The site on this acyl carrier protein from Eubacteriales poses a mixed chemical problem: a binder faces exposed hydrophobic side chains, which favor burial, bordered by acidic ones, which favor water or a positive partner.

Target sequence: MMKTLRERVLQILQEVRHDVDFEKETKLIDDGILDSFDIIAVVSELNENFEIEITADELEPENFNTLDAVVELVESLQ

Starting minibinder, 80 residues: SPYLRKRRRIAKRILKLFKKLIAPFKKKIRDVIEASGGNPGPAEQAKVDKYKRSEAWVQIGKARAKRVIAMLTRMIAAND

Backbone model:
């Protein structure tokens, strides 16, 4: 069984915050649903799982407000 | 407790990443100010203000990561 990139990213987000519906939320940062600790926990897991390096240059709300934005960010750094 | 020790290792990795992010945001602020000759216009000042908010955001997360590590350390001591 093969997981898509989107499914793998979703699993990571859910491991950090299983109480959040990442499929439906569109303002994860702008509405304060994820705080700085949550975002850096996600970044840490993304860097490890995908062997990428998310830096200060990528820490912008538009990269993290939606699941699909996070997926696009990961894809761009592979 | 192997579970608590794993959670503490993860929290320590997160703290290390927060610490790594402070210098880049400070550099971004400095670079904007220096490029504008010490007198940033409205657009440059907006960038400075954004980077200052990002650094403050990082410092808050760093402080929380330290508290999480301290809590897990106490729980490990009480549980072992």
């Amino acid at each position: 069984m093969m997981k898509t990139l989107r499914e793998r990213v979703l699993q990571i987000l859910q491991e950090v915050r299983h109480d959040v519906d990442f499929e439906k939320e569109t303002k994860l940062i702008d509405d304060g649903i994820l705080d700085s600790f949550d975002i850096i926990a996600v970044v840490s897991e993304l860097n490890e799982n995908f062997e990428i390096e998310i830096t200060a240059d990528e820490l912008e709300p538009e990269n993290f407000n939606t699941l699909d934005a996070v997926v696009e960010l990961v894809e761009s750094l592979q | 407790s192997p579970y608590l020790r794993k959670r503490r290792r993860i929290a320590k990795r997160i703290l290390k990443l927060f610490k790594k992010l402070i210098a880049p945001f400070k550099k971004k602020i400095r670079d904007v100010i220096e490029a504008s000759g010490g007198n940033p216009g409205p657009a440059e000042q907006a960038k400075v203000d954004k980077y200052k908010r990002s650094e403050a955001w990082v410092q808050i997360g760093k402080a929380r990561a330290k508290r999480v590590i301290a809590m897990l350390t106490r729980m490990i001591a009480a549980n072992d």

The binder meets the site with two helices. Each design makes one swap in the baseline, the best design so far. Every structure here is modelled, and every binding outcome is a prediction computed from that modelled interface, with nothing measured.

## Design 1: L21K

Binder L21, in helix 1, rests against target I40, A56 and L59. By your best estimate, does L21K strengthen, weaken or preserve binding?

Prediction: Weakens it greatly, by this estimate. The variant cannot be placed reliably on the target. Lysine probably brings a charge into a hydrophobic patch where it is costly to bury. L21 stays.

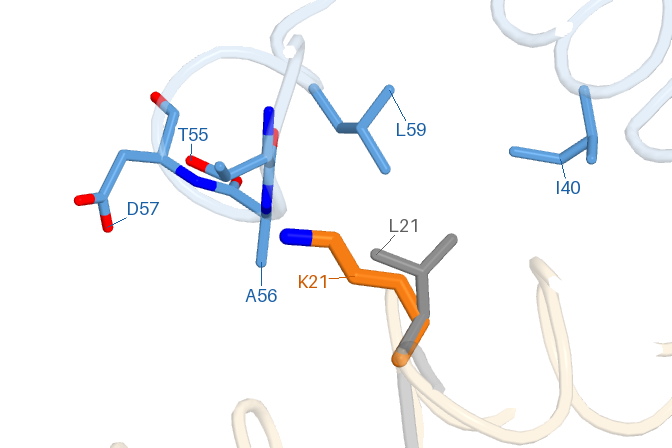
L21K is overlaid on the baseline's pose near target I40, A56 and L59, with the old side chain gray, the new one orange and target residues blue. The close-ups each come from a single predicted structure, whose polar contacts are dashed; only those that persist from model to model count as bonds in the text.

## Design 2: I14A

Binder I14, in helix 1, touches target F37 and A41. Is I14A likely to reinforce the interaction?

Prediction: Yes, likely reinforced, and I14A enters the baseline. A14 sits against target I40 and A41. Binder K6 gains a salt bridge to target E15, binder R7 a hydrogen bond to that residue's backbone, and binder I10 a contact with target E45, while binder R13 loses its hydrogen bond to target S44. The smaller side chain may let the helix settle and engage farther along its length.

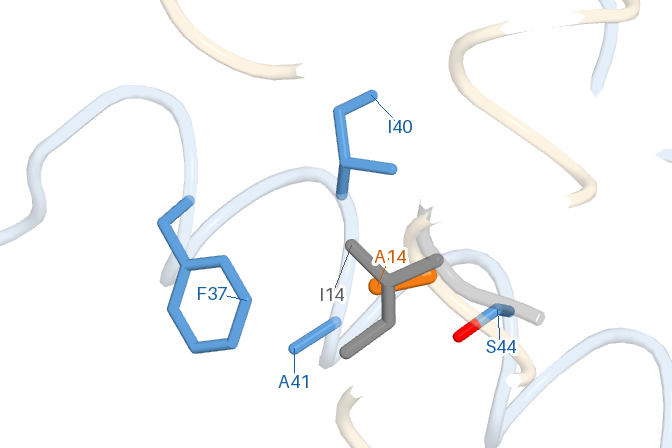
I14A is shown with target F37, I40, A41 and S44.

## Design 3: L17V

Binder L17, in helix 1, lies against target I40, V43 and S44. Does L17V damage binding?

Prediction: It doesn't; modelled binding is about the same. Valine keeps target I40 and S44 but no longer reaches V43, suggesting that this contact adds little. The baseline keeps L17.

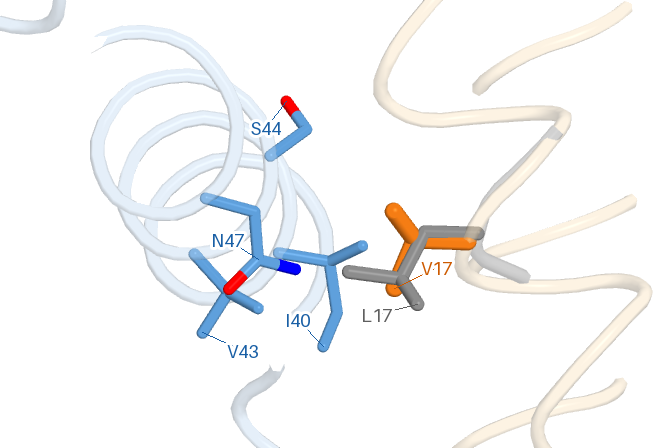
L17V is shown with target I40, V43, S44 and N47.

## Design 4: W57Y

Binder W57, in helix 2, covers target S36, I39 and I40. Which word fits binding after W57Y: stronger or weaker?

Prediction: Much weaker, as computed, so W57 stays. Tyrosine touches target S36 and hydrogen bonds to the backbone of D35 and S36, but leaves both isoleucines. The polar bonds apparently cannot replace the hydrophobic cover of the larger ring.

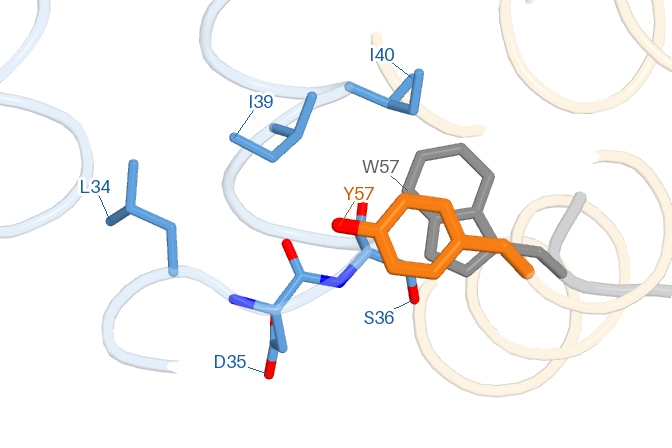
W57Y is shown with target D35, S36, I39 and I40.

## Design 5: K28I

Binder K28, in helix 1, forms a salt bridge with target D57. What is your verdict on K28I: a help, a hindrance or neither?

Prediction: A hindrance to expected binding. Isoleucine makes no lasting contact with the target, and losing the charge pair is the likely cost. K28 stays.

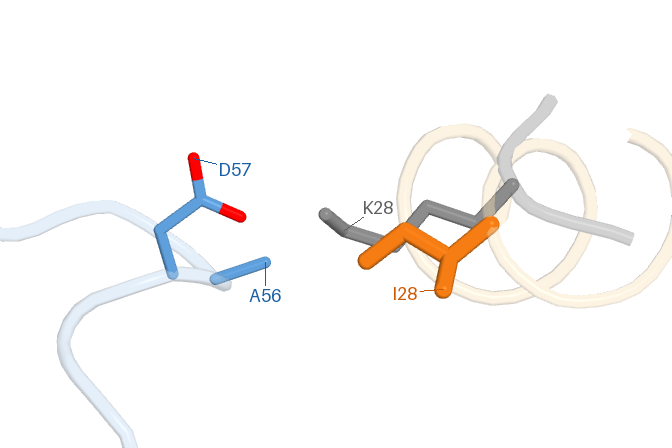
K28I is shown with target A56 and D57.

## Design 6: R64K

Binder R64, in helix 2, forms a salt bridge with target D35 and leans on F37. Would you estimate that R64K strengthens, weakens or preserves binding?

Prediction: Strengthens it, by this estimate, and R64K joins I14A in the baseline. Lysine keeps both the salt bridge and the contact with the ring, so the contacts do not explain the gain.

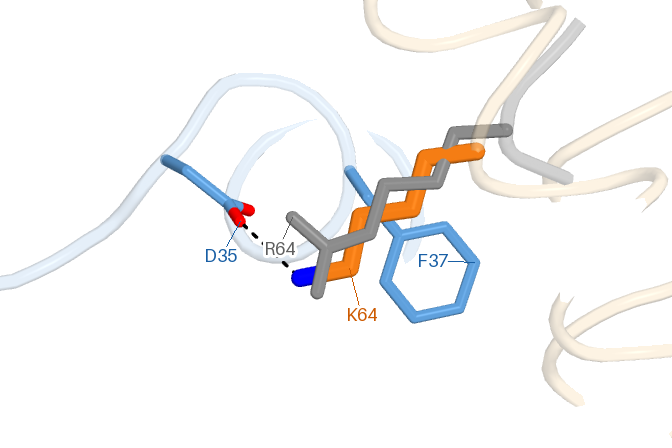
R64K is shown with target D35 and F37.

## Design 7: G61K

Binder G61, in helix 2, makes a backbone hydrogen bond to target S36. Is the interaction likely to be reinforced by G61K?

Prediction: No, likely undermined severely. No dependable bound arrangement emerges. Glycine probably allows a close approach that leaves no room for a long side chain, even a positive one near acidic residues. G61 stays.

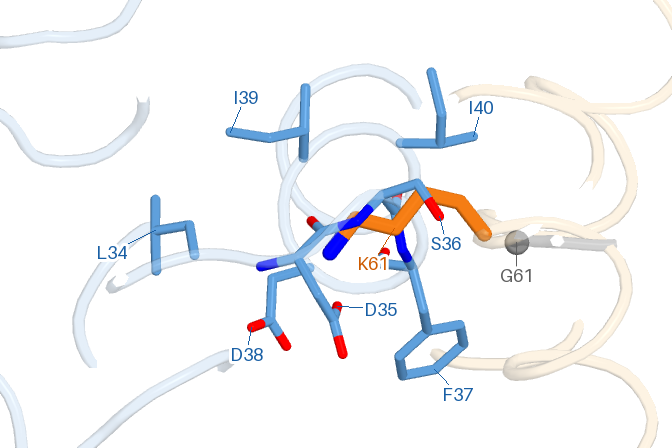
G61K is overlaid on the baseline's pose near target D35, S36, F37 and D38.

## Design 8: K64Y

Binder K64, in helix 2, pairs with target D35 and touches F37. Does K64Y damage binding?

Prediction: It does; modelled binding suffers, and K64 stays. Tyrosine still touches target F37 but cannot form the salt bridge. Also lost are the contacts of binder F25 with target L59 and binder K28 with target A56, along with binder G61's hydrogen bond. A positive charge here, from lysine or arginine, may help hold the wider interface in place.

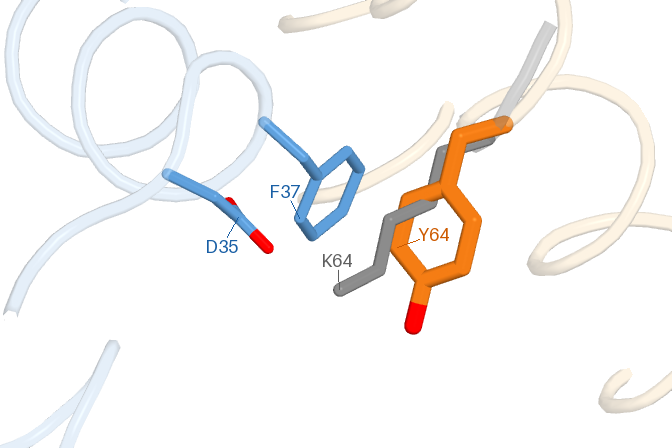
K64Y is shown with target D35 and F37.

## Design 9: A11F

Binder A11, in helix 1, touches target F37. Is binding stronger or weaker with A11F?

Prediction: Weaker, as computed, so A11 stays. Phenylalanine reaches target A41 as well as F37, but binder A14 loses touch with target I40. The ring may prop the helix away from the surface.

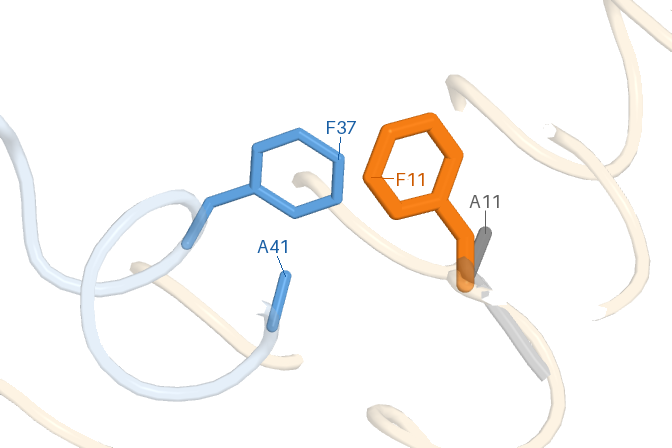
A11F is shown with target F37 and A41.

## Design 10: A14G

Binder A14, in helix 1, nestles against target I40 and A41. Is A14G a help, a hindrance or neither?

Prediction: A major hindrance to expected binding. Glycine only grazes target I40 and S44, and binder L21 loses target I40. Alanine seems to fit a space that isoleucine overfills and glycine leaves empty; glycine may also loosen the helix. A14 stays.

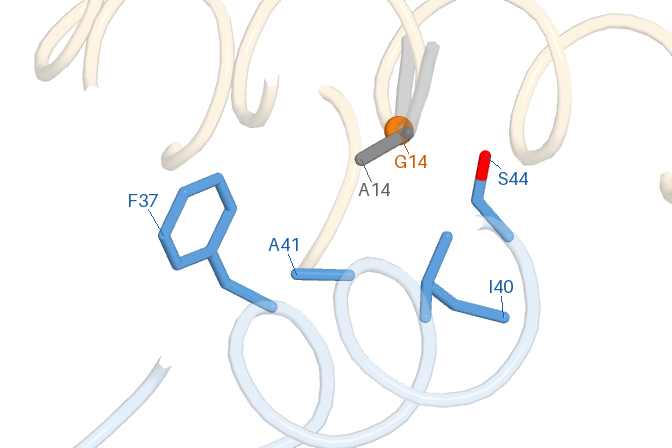
A14G is shown with target F37, I40, A41 and S44.

## Design 11: A11W

Binder A11 offers target F37 a single methyl group from helix 1. What is your best estimate for A11W: does it strengthen, weaken or preserve binding?

Prediction: Weakens it greatly, by this estimate, and A11 stays. Tryptophan touches target F37 and A41, and binder W57 gains a hydrogen bond to target S36. However, binder F18, L21 and F25 lose target S36, I40 and L59, respectively. As with phenylalanine, bulk here probably shifts the helix, and the larger ring costs more.

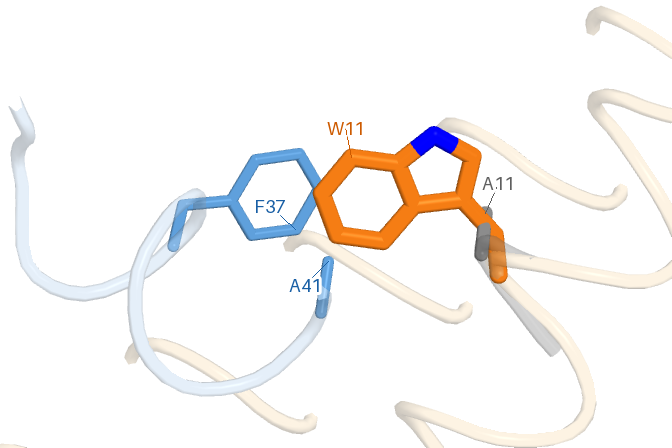
A11W is shown with target F37 and A41.

## Design 12: I10A

Binder I10, in helix 1, lies against target E45. Is I10A likely to reinforce the interaction?

Prediction: No, likely undermined, so I10 stays. Alanine scarcely reaches target E45, binder K6 loses its salt bridge with target E15, and binder R13 parts from target E48. Isoleucine may steady this end of the interface by resting on the glutamate's nonpolar carbons.

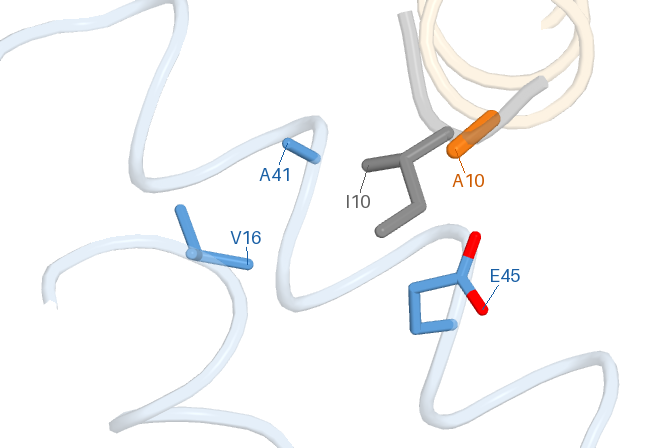
I10A is shown with target V16, A41 and E45.

## Design 13: A65M

Binder A65, in helix 2, sits against target F37. In your assessment, does A65M damage binding?

Prediction: It does; modelled binding suffers badly. The variant has no trustworthy placement from which to read contacts. Methionine is plausibly too long for the space beside the target's ring. A65 stays.

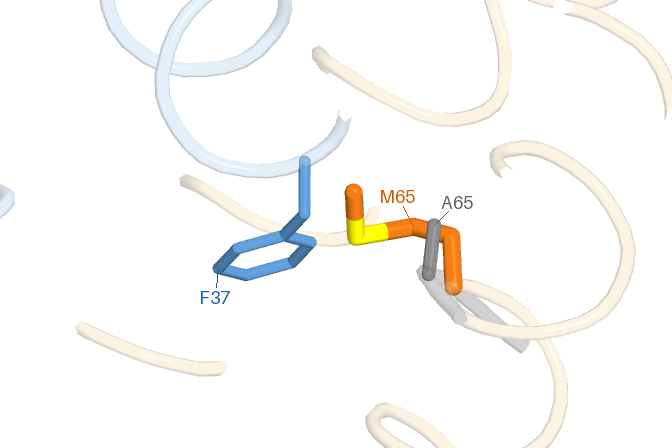
A65M is overlaid on the baseline's pose beside target F37.

## Design 14: K6H

Binder K6, early in helix 1, forms a salt bridge with target E15. Which word suits the K6H variant's binding: stronger or weaker?

Prediction: Neither; about equal, as computed. Histidine only brushes target E15, and binder K28 loses its contact with target A56. The peripheral salt bridge may be worth little because water competes for both charges. The baseline keeps K6.

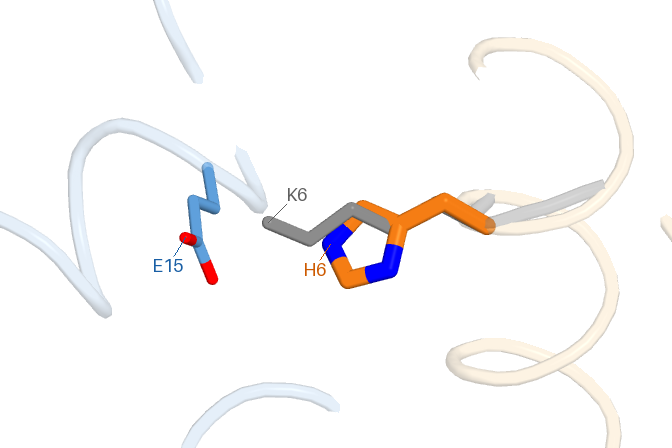
K6H is shown with target E15.

## Design 15: L21I

Binder L21, in helix 1, spans target I40, A56 and L59. What is your verdict on L21I: a help, a hindrance or neither?

Prediction: A hindrance to expected binding, so L21 stays. Isoleucine retains only target I40. Binder F25 and K28 lose target L59 and A56, respectively, and binder K50 loses its salt bridge with target E60. Shape seems to matter alongside hydrophobicity, since isoleucine has leucine's size but branches nearer the backbone.

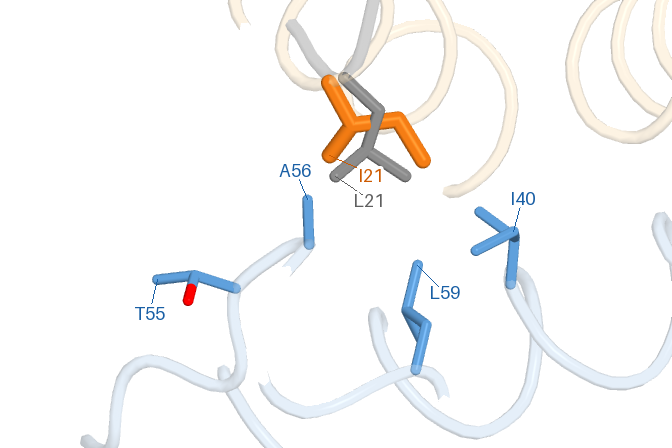
L21I is shown with target I40, T55, A56 and L59.

## Design 16: F18A

Binder F18, in helix 1, contacts target S36, F37 and I40. Would you estimate that F18A strengthens, weakens or preserves binding?

Prediction: Strengthens it, by this estimate, and F18A enters the baseline. A18 touches only target I40. Binder A14 gains target F37, and binder R13 gains a backbone hydrogen bond to target S44. Meanwhile, binder L21 and W57 lose target I40, and binder K28 loses target A56. Removing the ring may relieve crowding, though these mixed changes do not fully explain the gain.

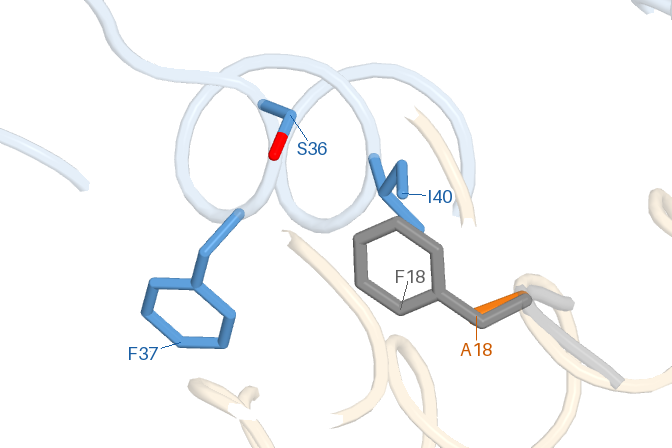
F18A is shown with target S36, F37 and I40.

## What the target wants

The best design overall carries I14A, R64K and F18A. It is predicted to bind far better than the start, and its interface is modelled with confidence.

Final sequence: SPYLRKRRRIAKRALKLAKKLIAPFKKKIRDVIEASGGNPGPAEQAKVDKYKRSEAWVQIGKAKAKRVIAMLTRMIAAND

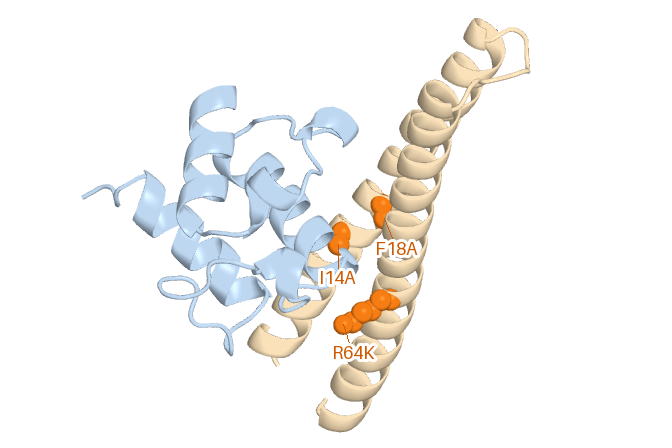
The final complex shows the target in pale blue and the binder in pale orange, with the I14A, F18A and R64K side chains as orange spheres.

The predictions favor small binder residues facing target S36, F37, I40 and A41: alanine at 11, 14, 18 and 65, and glycine at 61. Around them, they favor larger hydrophobic side chains, with binder W57 over target S36 and I39, binder L21 against target A56 and L59, and binder I10 along target E45.

At the acidic border, the predictions favor lysine at binder 28 for target D57 and at binder 64 for target D35. Binder positions 6 and 17 appear more forgiving, accepting histidine and valine, respectively.

The predictions argue against added bulk at binder 11, 61 or 65, lysine or isoleucine at 21, and uncharged replacements at 28 or 64. They also set limits on trimming: glycine at 14, alanine at 10 and tyrosine at 57 each give up packing and lower the expected binding.